Researcher: The target is a bacterial 2-C-methyl-D-erythritol 4-phosphate cytidylyltransferase: MVAVHDAVRPFITTSLVELCCTEARDHGGAIVAVPAKDTIKRVDAKGFIQETPKRSTIWQAQTPQIFQRPLLERAYKKAIAEDYFGTDDASLVERIGGKVKVIAGDRRNLKITFPIDLRVAEMILEEGSFDVPK

The starting design is a 73-residue minibinder: RIRFSRRLRFPKSQLRREMLEIFQRAFGLRVRETGDYVEVEMTSDVDFPDKDRPVVERIFDRQVRVVQSLFHR

The two are predicted to dock like this:
Amino acid sequence: MVAVHDAVRPFITTSLVELCCTEARDHGGAIVAVPAKDTIKRVDAKGFIQETPKRSTIWQAQTPQIFQRPLLERAYKKAIAEDYFGTDDASLVERIGGKVKVIAGDRRNLKITFPIDLRVAEMILEEGSFDVPK
Amino acid sequence: RIRFSRRLRFPKSQLRREMLEIFQRAFGLRVRETGDYVEVEMTSDVDFPDKDRPVVERIFDRQVRVVQSLFHR
């Protein structure tokens, strides 16, 4: 199996990693994600709203994203052959009909990009109970 | 720019080698086998002001503990 993980997501837990590994082994692929909190709008090139997807079906992808190696290699091979560029590895696997399971993650598994994210990270560290792996 | 590095050593007899193989690139790990040990180097290199160095170090050390727990058995 192969894992992809953002280096700027330091609060991933070993329990989520191991669950993601198990689900990827059983189904082909798995990703950590959280349910969307905001309503999502699909917008056309001129800036007009085209659709409001049902929010209960919308998830915000995180990492890790874990796949069986032969499945991921097949997905990349097809993407390269067709000059396709996905936003993540899961999209490549989906495109070839591969199964990708969503693992309910934790909003504390944030991507640290902006100064406000460091303030959030500091609060998480102060909780002291955020799981340290066994 | 804030930069940290940590080196972990795993006795080969206690290394979860499957986990290392799965996650080596995911955590940006540099791996070297030396005698009866596997050494894993983790680096954090982030563009934050120097005043944030203590919190960045705590965050990085948290991630180091995750790797330690994932790879040790």
């Amino acid at each position: 199996m192969v894992a992809v993980h953002d280096a700027v997501r330091p609060f991933i837990t070993t329990s989520l990693v191991e669950l993601c590994c198990t689900e990827a082994r059983d189904h082909g692929g798995a990703i950590v994600a959280v349910p969307a909190k905001d309503t999502i709008k699909r917008v056309d090139a001129k800036g007009f709203i085209q659709e409001t997807p049902k929010r209960s079906t919308i998830w915000q992808a995180q990492t890790p994203q874990i796949f069986q190696r032969p499945l991921l290699e097949r997905a990349y091979k097809k993407a390269i052959a067709e000059d396709y560029f996905g936003t993540d590895d899961a999209s490549l696997v989906e495109r070839i009909g591969g199964k990708v399971k969503v693992i309910a993650g934790d909003r504390r598994n944030l991507k640290i990009t902006f100064p406000i994210d460091l303030r959030v990270a500091e609060m998480i560290l102060e909780e002291g109970s955020f799981d340290v792996p066994k | 720019r804030i930069r940290f590095s940590r080196r972990l050593r795993f006795p080969k007899s206690q290394l979860r080698r499957e986990m290392l193989e799965i996650f080596q690139r995911a955590f940006g790990l540099r791996v070297r086998e030396t005698g009866d040990y596997v050494e894993v180097e983790m680096t954090s290199d982030v563009d934050f002001p120097d005043k944030d160095r203590p919190v960045v170090e705590r965050i990085f050390d948290r991630q180091v503990r995750v790797v330690q727990s994932l790879f040790h058995r």

Where do they meet?

Modeller: Binder helix 1 lies along target M1, A3, H5 and V17. Helix 2 crosses target P10, F11, L118 and L125, a largely nonpolar surface. All structures and binding effects here are computed, not measured. Each variant is compared with the template, the leading design at that point.

Researcher: What do I22L, F48I, I59N and Q63D do together?

Modeller: Their predicted effect is strongly negative, and no reliable complex emerges. Template F48 and I59 both cover target I112, so shrinking one and making the other polar plausibly weakens a hydrophobic patch.

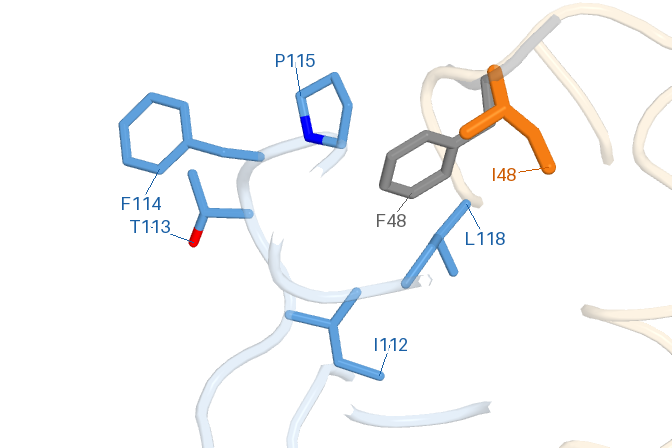
F48I, overlaid on the template's pose near target I112, F114 and L118, with the old side chain gray, the new one orange and target residues blue. Here and below, any dashes link polar atoms that lie close in one sampled model; the text follows the consensus of the predictions, so the two can differ.

Researcher: And M19H, F23Q, V56D and Q63N?

Modeller: Predicted affinity decreases sharply, leaving the binder's placement uncertain. V56D would put a charge against target L118, a possible cause, though no substitution is isolated.

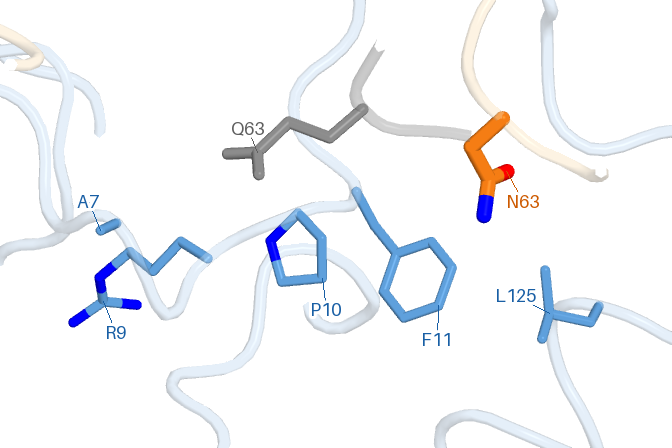
Q63N, overlaid on the template's pose near target A7, P10 and F11.

Researcher: How about F23A with R65V?

Modeller: The calculation is about neutral. F23 lies against target A3, V17 and I66, whereas alanine only grazes A3, and V65 gives up marginal contacts. Binder I22 now reaches target C21, perhaps compensating.

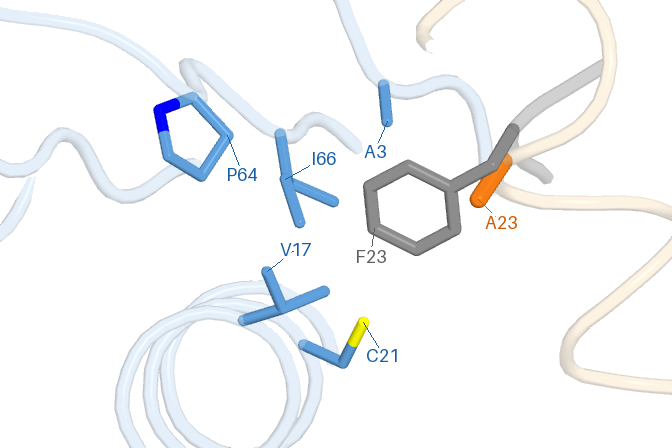
F23A beside target A3, V17 and I66.

Researcher: I22A with D52Y?

Modeller: The pair is computed to be favorable and becomes the template. A22 makes less side-chain contact but keeps the backbone hydrogen bond to target A3. Y52 trades a salt bridge with target R119 for contact with P115, while staying on L118. Either substitution could supply the gain.

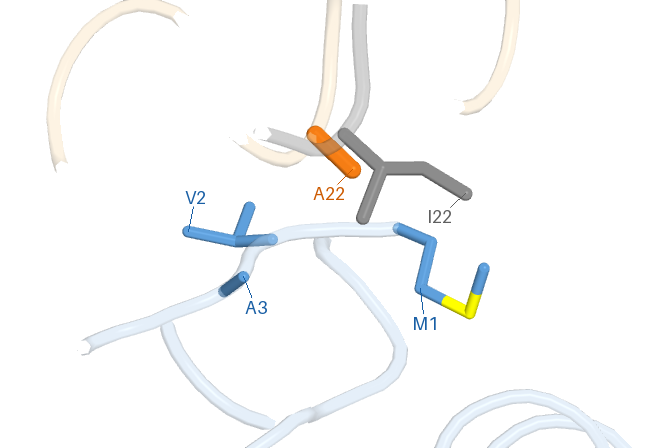
I22A beside target M1, V2 and A3.

Researcher: What about R1G, E21R, V56W and I59L?

Modeller: Predicted affinity increases, and all four carry forward. V56 reaches only target L118, while tryptophan also spans V8 and I112. L59 leaves target I112, adding F11 and L125. G1 and R21 hardly engage, so I infer that fuller hydrophobic coverage helps.

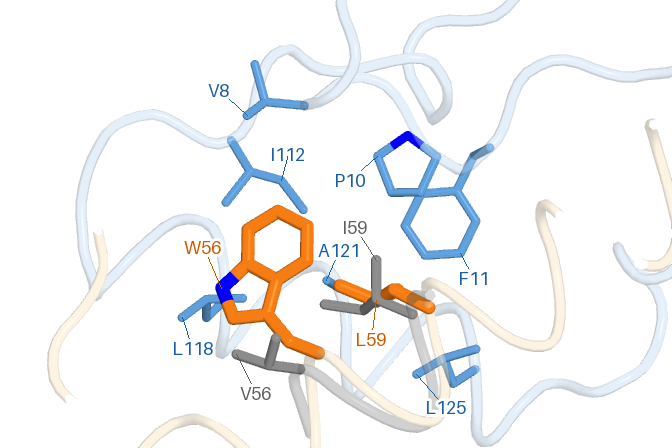
I59L and V56W among target V8, P10, F11, I112, L118 and L125.

Researcher: A26Y, R58Q, R62Y and R65P?

Modeller: This variant is much less likely to bind, by the model, and has no dependable docked arrangement. Template R62 hydrogen-bonds to the backbone of target P10, F11, I12 and F130, a network tyrosine could hardly reproduce. Proline may also disrupt helix 2.

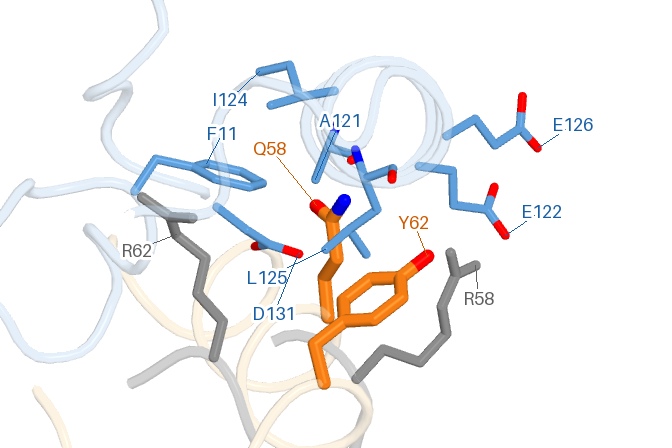
R62Y and R58Q, overlaid on the template's pose near target F11, L125 and D131.

Researcher: What happens with F23L and R25K?

Modeller: Predicted affinity is essentially unchanged. Leucine keeps target V17 but releases A3 and I66, and binder A26 picks up A3. Binder position 25 stays out of the interface.

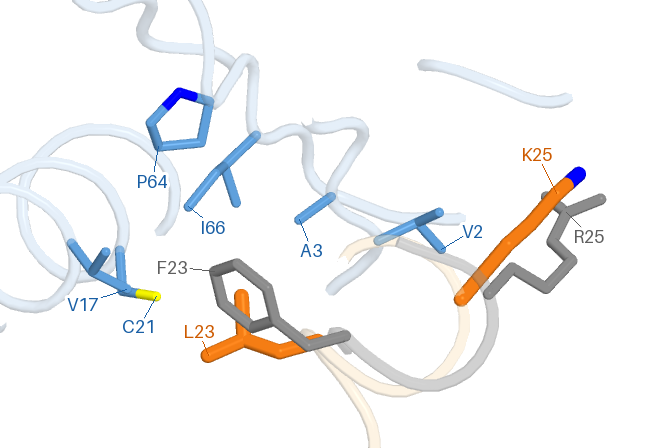
F23L and R25K near target A3, V17 and I66.

Researcher: And F23L with H72S?

Modeller: The predicted effect is negligible again. L23 behaves as before, and neither residue at 72 holds the target. Binder Q63 loses its hydrogen bond to the target A7 backbone, at no evident cost.

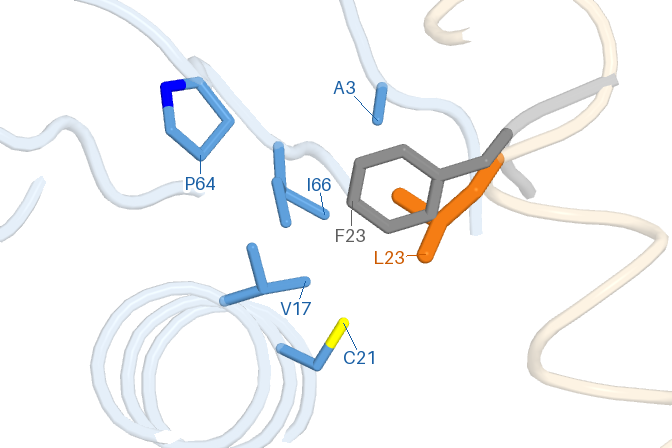
F23L facing target A3, V17 and I66.

Researcher: F23V with R58D?

Modeller: That is disfavored by the calculation. V23 retains only target A3, and D58 scarcely reaches target L125, which arginine's long chain lies against. Since position 23 tolerates alanine and leucine, I suspect R58D, although valine also suits helices poorly.

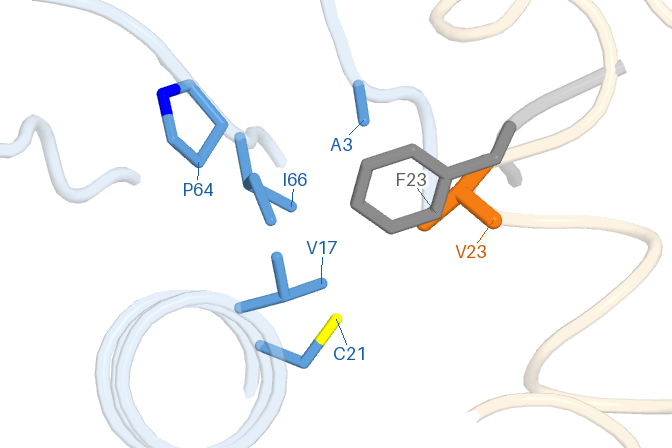
F23V near target A3, V17 and I66.

Researcher: What about A22I, Y52D, W56V and Q63R?

Modeller: The predicted effect is negative. I22 regains side-chain contact with target A3, but D52 loses target P115 and V56 loses V8 and I112. R63 leaves target P10 and forfeits glutamine's hydrogen bond to A7. Thinner nonpolar coverage is a reasonable explanation.

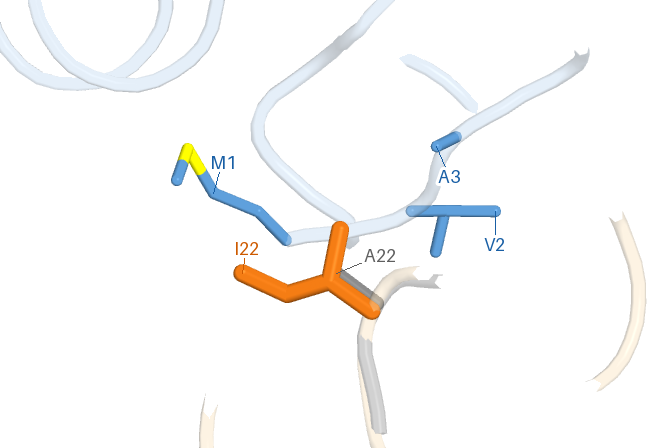
A22I next to target M1, V2 and A3.

Researcher: F23L, G28N, S44L and Q63M?

Modeller: They are favored by the calculation and form the new template. L44 reaches target A7, which serine does not. M63 stays on target P10 without the hydrogen bond to A7. L23 again holds target V17, and N28 makes no lasting contact. With F23L neutral earlier, the nonpolar residues at 44 and 63 are plausible contributors.

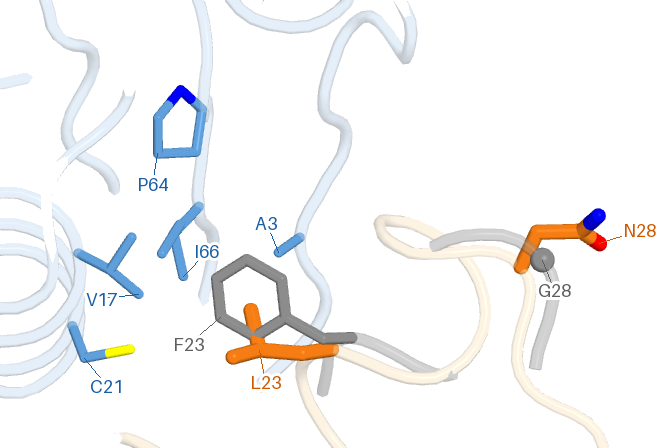
F23L and G28N, with target A3, V17 and I66.

Researcher: How do F48I and L70M fare?

Modeller: Predicted affinity decreases. F48 nestles against target I112, T113, F114 and L118, and isoleucine lets go of them all. M70 keeps target T14 and V17, losing E18. The missing ring looks like the larger cost, but it is not tested alone.

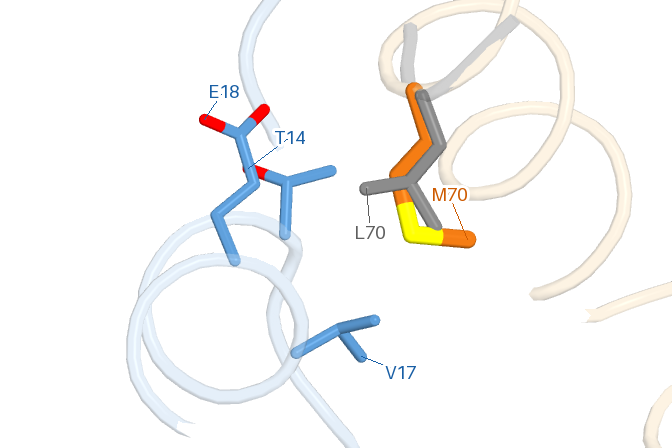
L70M against target T14, V17 and E18.

Researcher: V46A with W56Y?

Modeller: This is computed to be unfavorable. Tyrosine holds target L118 but misses V8 and I112, suggesting that tryptophan's larger ring system matters. A46 drops a faint contact with target V8, and binder L44 and Y52 lose target A7 and P115, respectively.

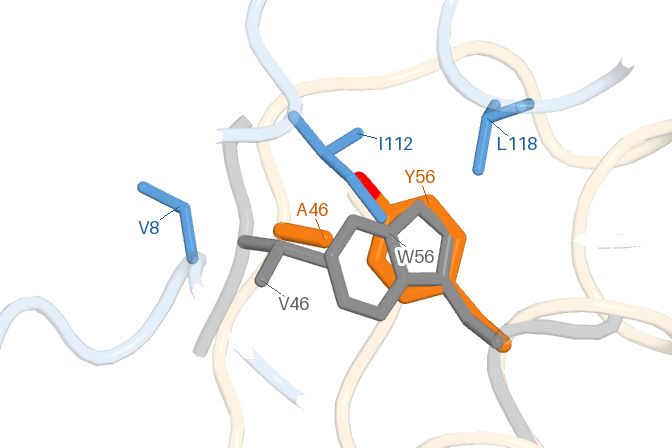
W56Y and V46A near target V8, I112 and L118.

Researcher: E18D, L44M, R58Y and L70M?

Modeller: By the model, the variant is less likely to bind. Binder E18 forms a salt bridge with target R25 that the shorter aspartate loses. The other three keep their partners, so the bridge is a candidate cause, alongside binder R65 losing target V132.

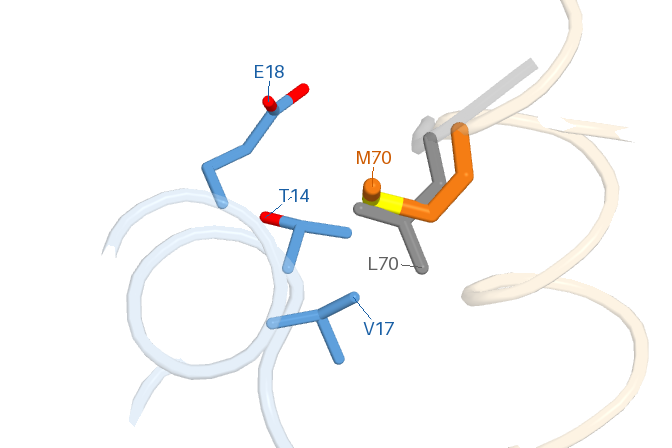
L70M alongside target T14, V17 and E18.

Researcher: What about D50E and Y52D?

Modeller: The calculation shows little difference. Position 50 stays clear of the target, and D52 keeps target L118 while losing P115. The tyrosine therefore seems dispensable here, though the template retains it.

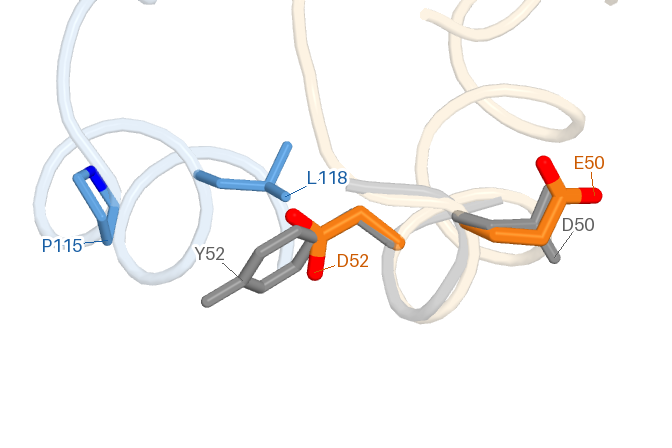
Y52D and D50E near target P115 and L118.

Researcher: R21D, A22Y, A26K and R62V?

Modeller: These are strongly disfavored by the calculation. D21 gains a salt bridge with target R69, but V62 loses arginine's hydrogen bonds to the target backbone. Y22 loses the backbone bond to target A3, and K26 leaves A3, V4 and H5. Bulkier residues may be displacing helix 1.

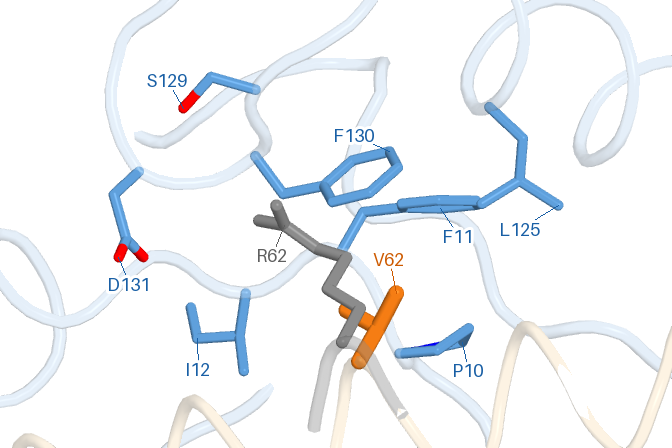
R62V near target P10, F11, I12 and F130.

Researcher: And F27Y, R62I, S69R and L70F?

Modeller: Predicted affinity decreases steeply. Y27 keeps target H5, R69 adds a hydrogen bond to the target K134 backbone, and F70 loses target E18. I62 touches target F130 and V132 but cannot replace arginine's hydrogen bonds. Every variant replacing R62 fares much worse, which implicates it, though other substitutions always accompany it.

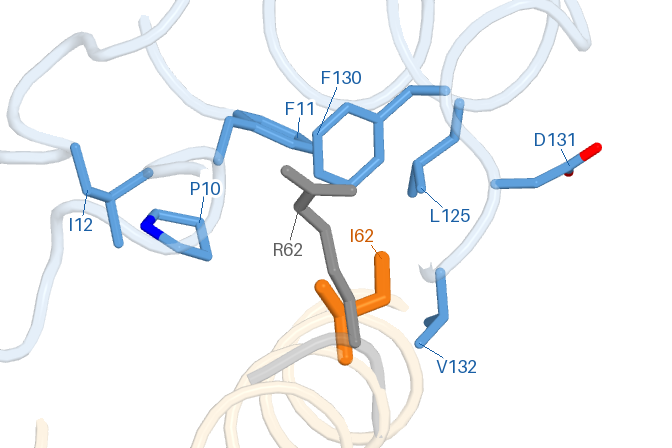
R62I near target P10, F11, I12, F130 and V132.

Researcher: A22Q with L44I?

Modeller: The predicted effect is roughly nil. Q22 keeps target M1 but loses the backbone bond to A3, and I44 only brushes target A7. Binder L23 and V46 gain target C21 and V8, respectively, possibly offsetting this.

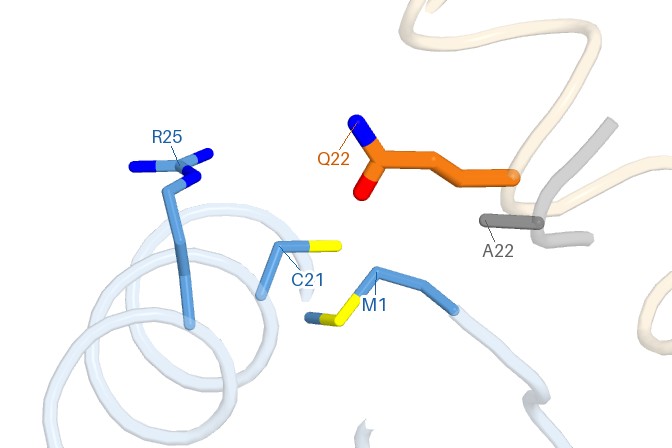
A22Q near target M1, C21 and R25.

Researcher: Which design leads overall?

Modeller: The template carrying R1G, E21R, I22A, F23L, G28N, S44L, D52Y, V56W, I59L and Q63M. It is far more likely to bind than the start, by the model, with a confidently predicted interface.

Its sequence is: GIRFSRRLRFPKSQLRREMLRALQRAFNLRVRETGDYVEVEMTLDVDFPDKYRPVWERLFDRMVRVVQSLFHR

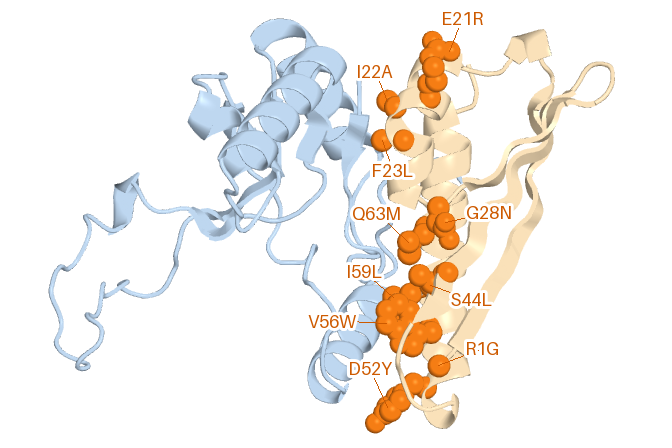
The final complex, with the target pale blue, the binder pale orange and side chains that differ from the start as orange spheres.

Researcher: What does this target want from a binder?

Modeller: The predictions favor broad hydrophobic coverage: phenylalanine at binder 48 and tryptophan at 56 around target I112 and L118, leucine at 59 and methionine at 63 over target P10, and leucines at 44 and 70. They favor arginine at 62 for bonding to the target's P10–I12 backbone, long side chains at 58 beside target L125, and glutamate at 18 to reach target R25. Binder positions 23 and 52 tolerate more variety.

The calculations argue against smaller or charged residues at 48 and 56, a polar residue at 59, bulky residues at both 22 and 26, and replacing R62. Because substitutions come in groups, each preference remains an inference.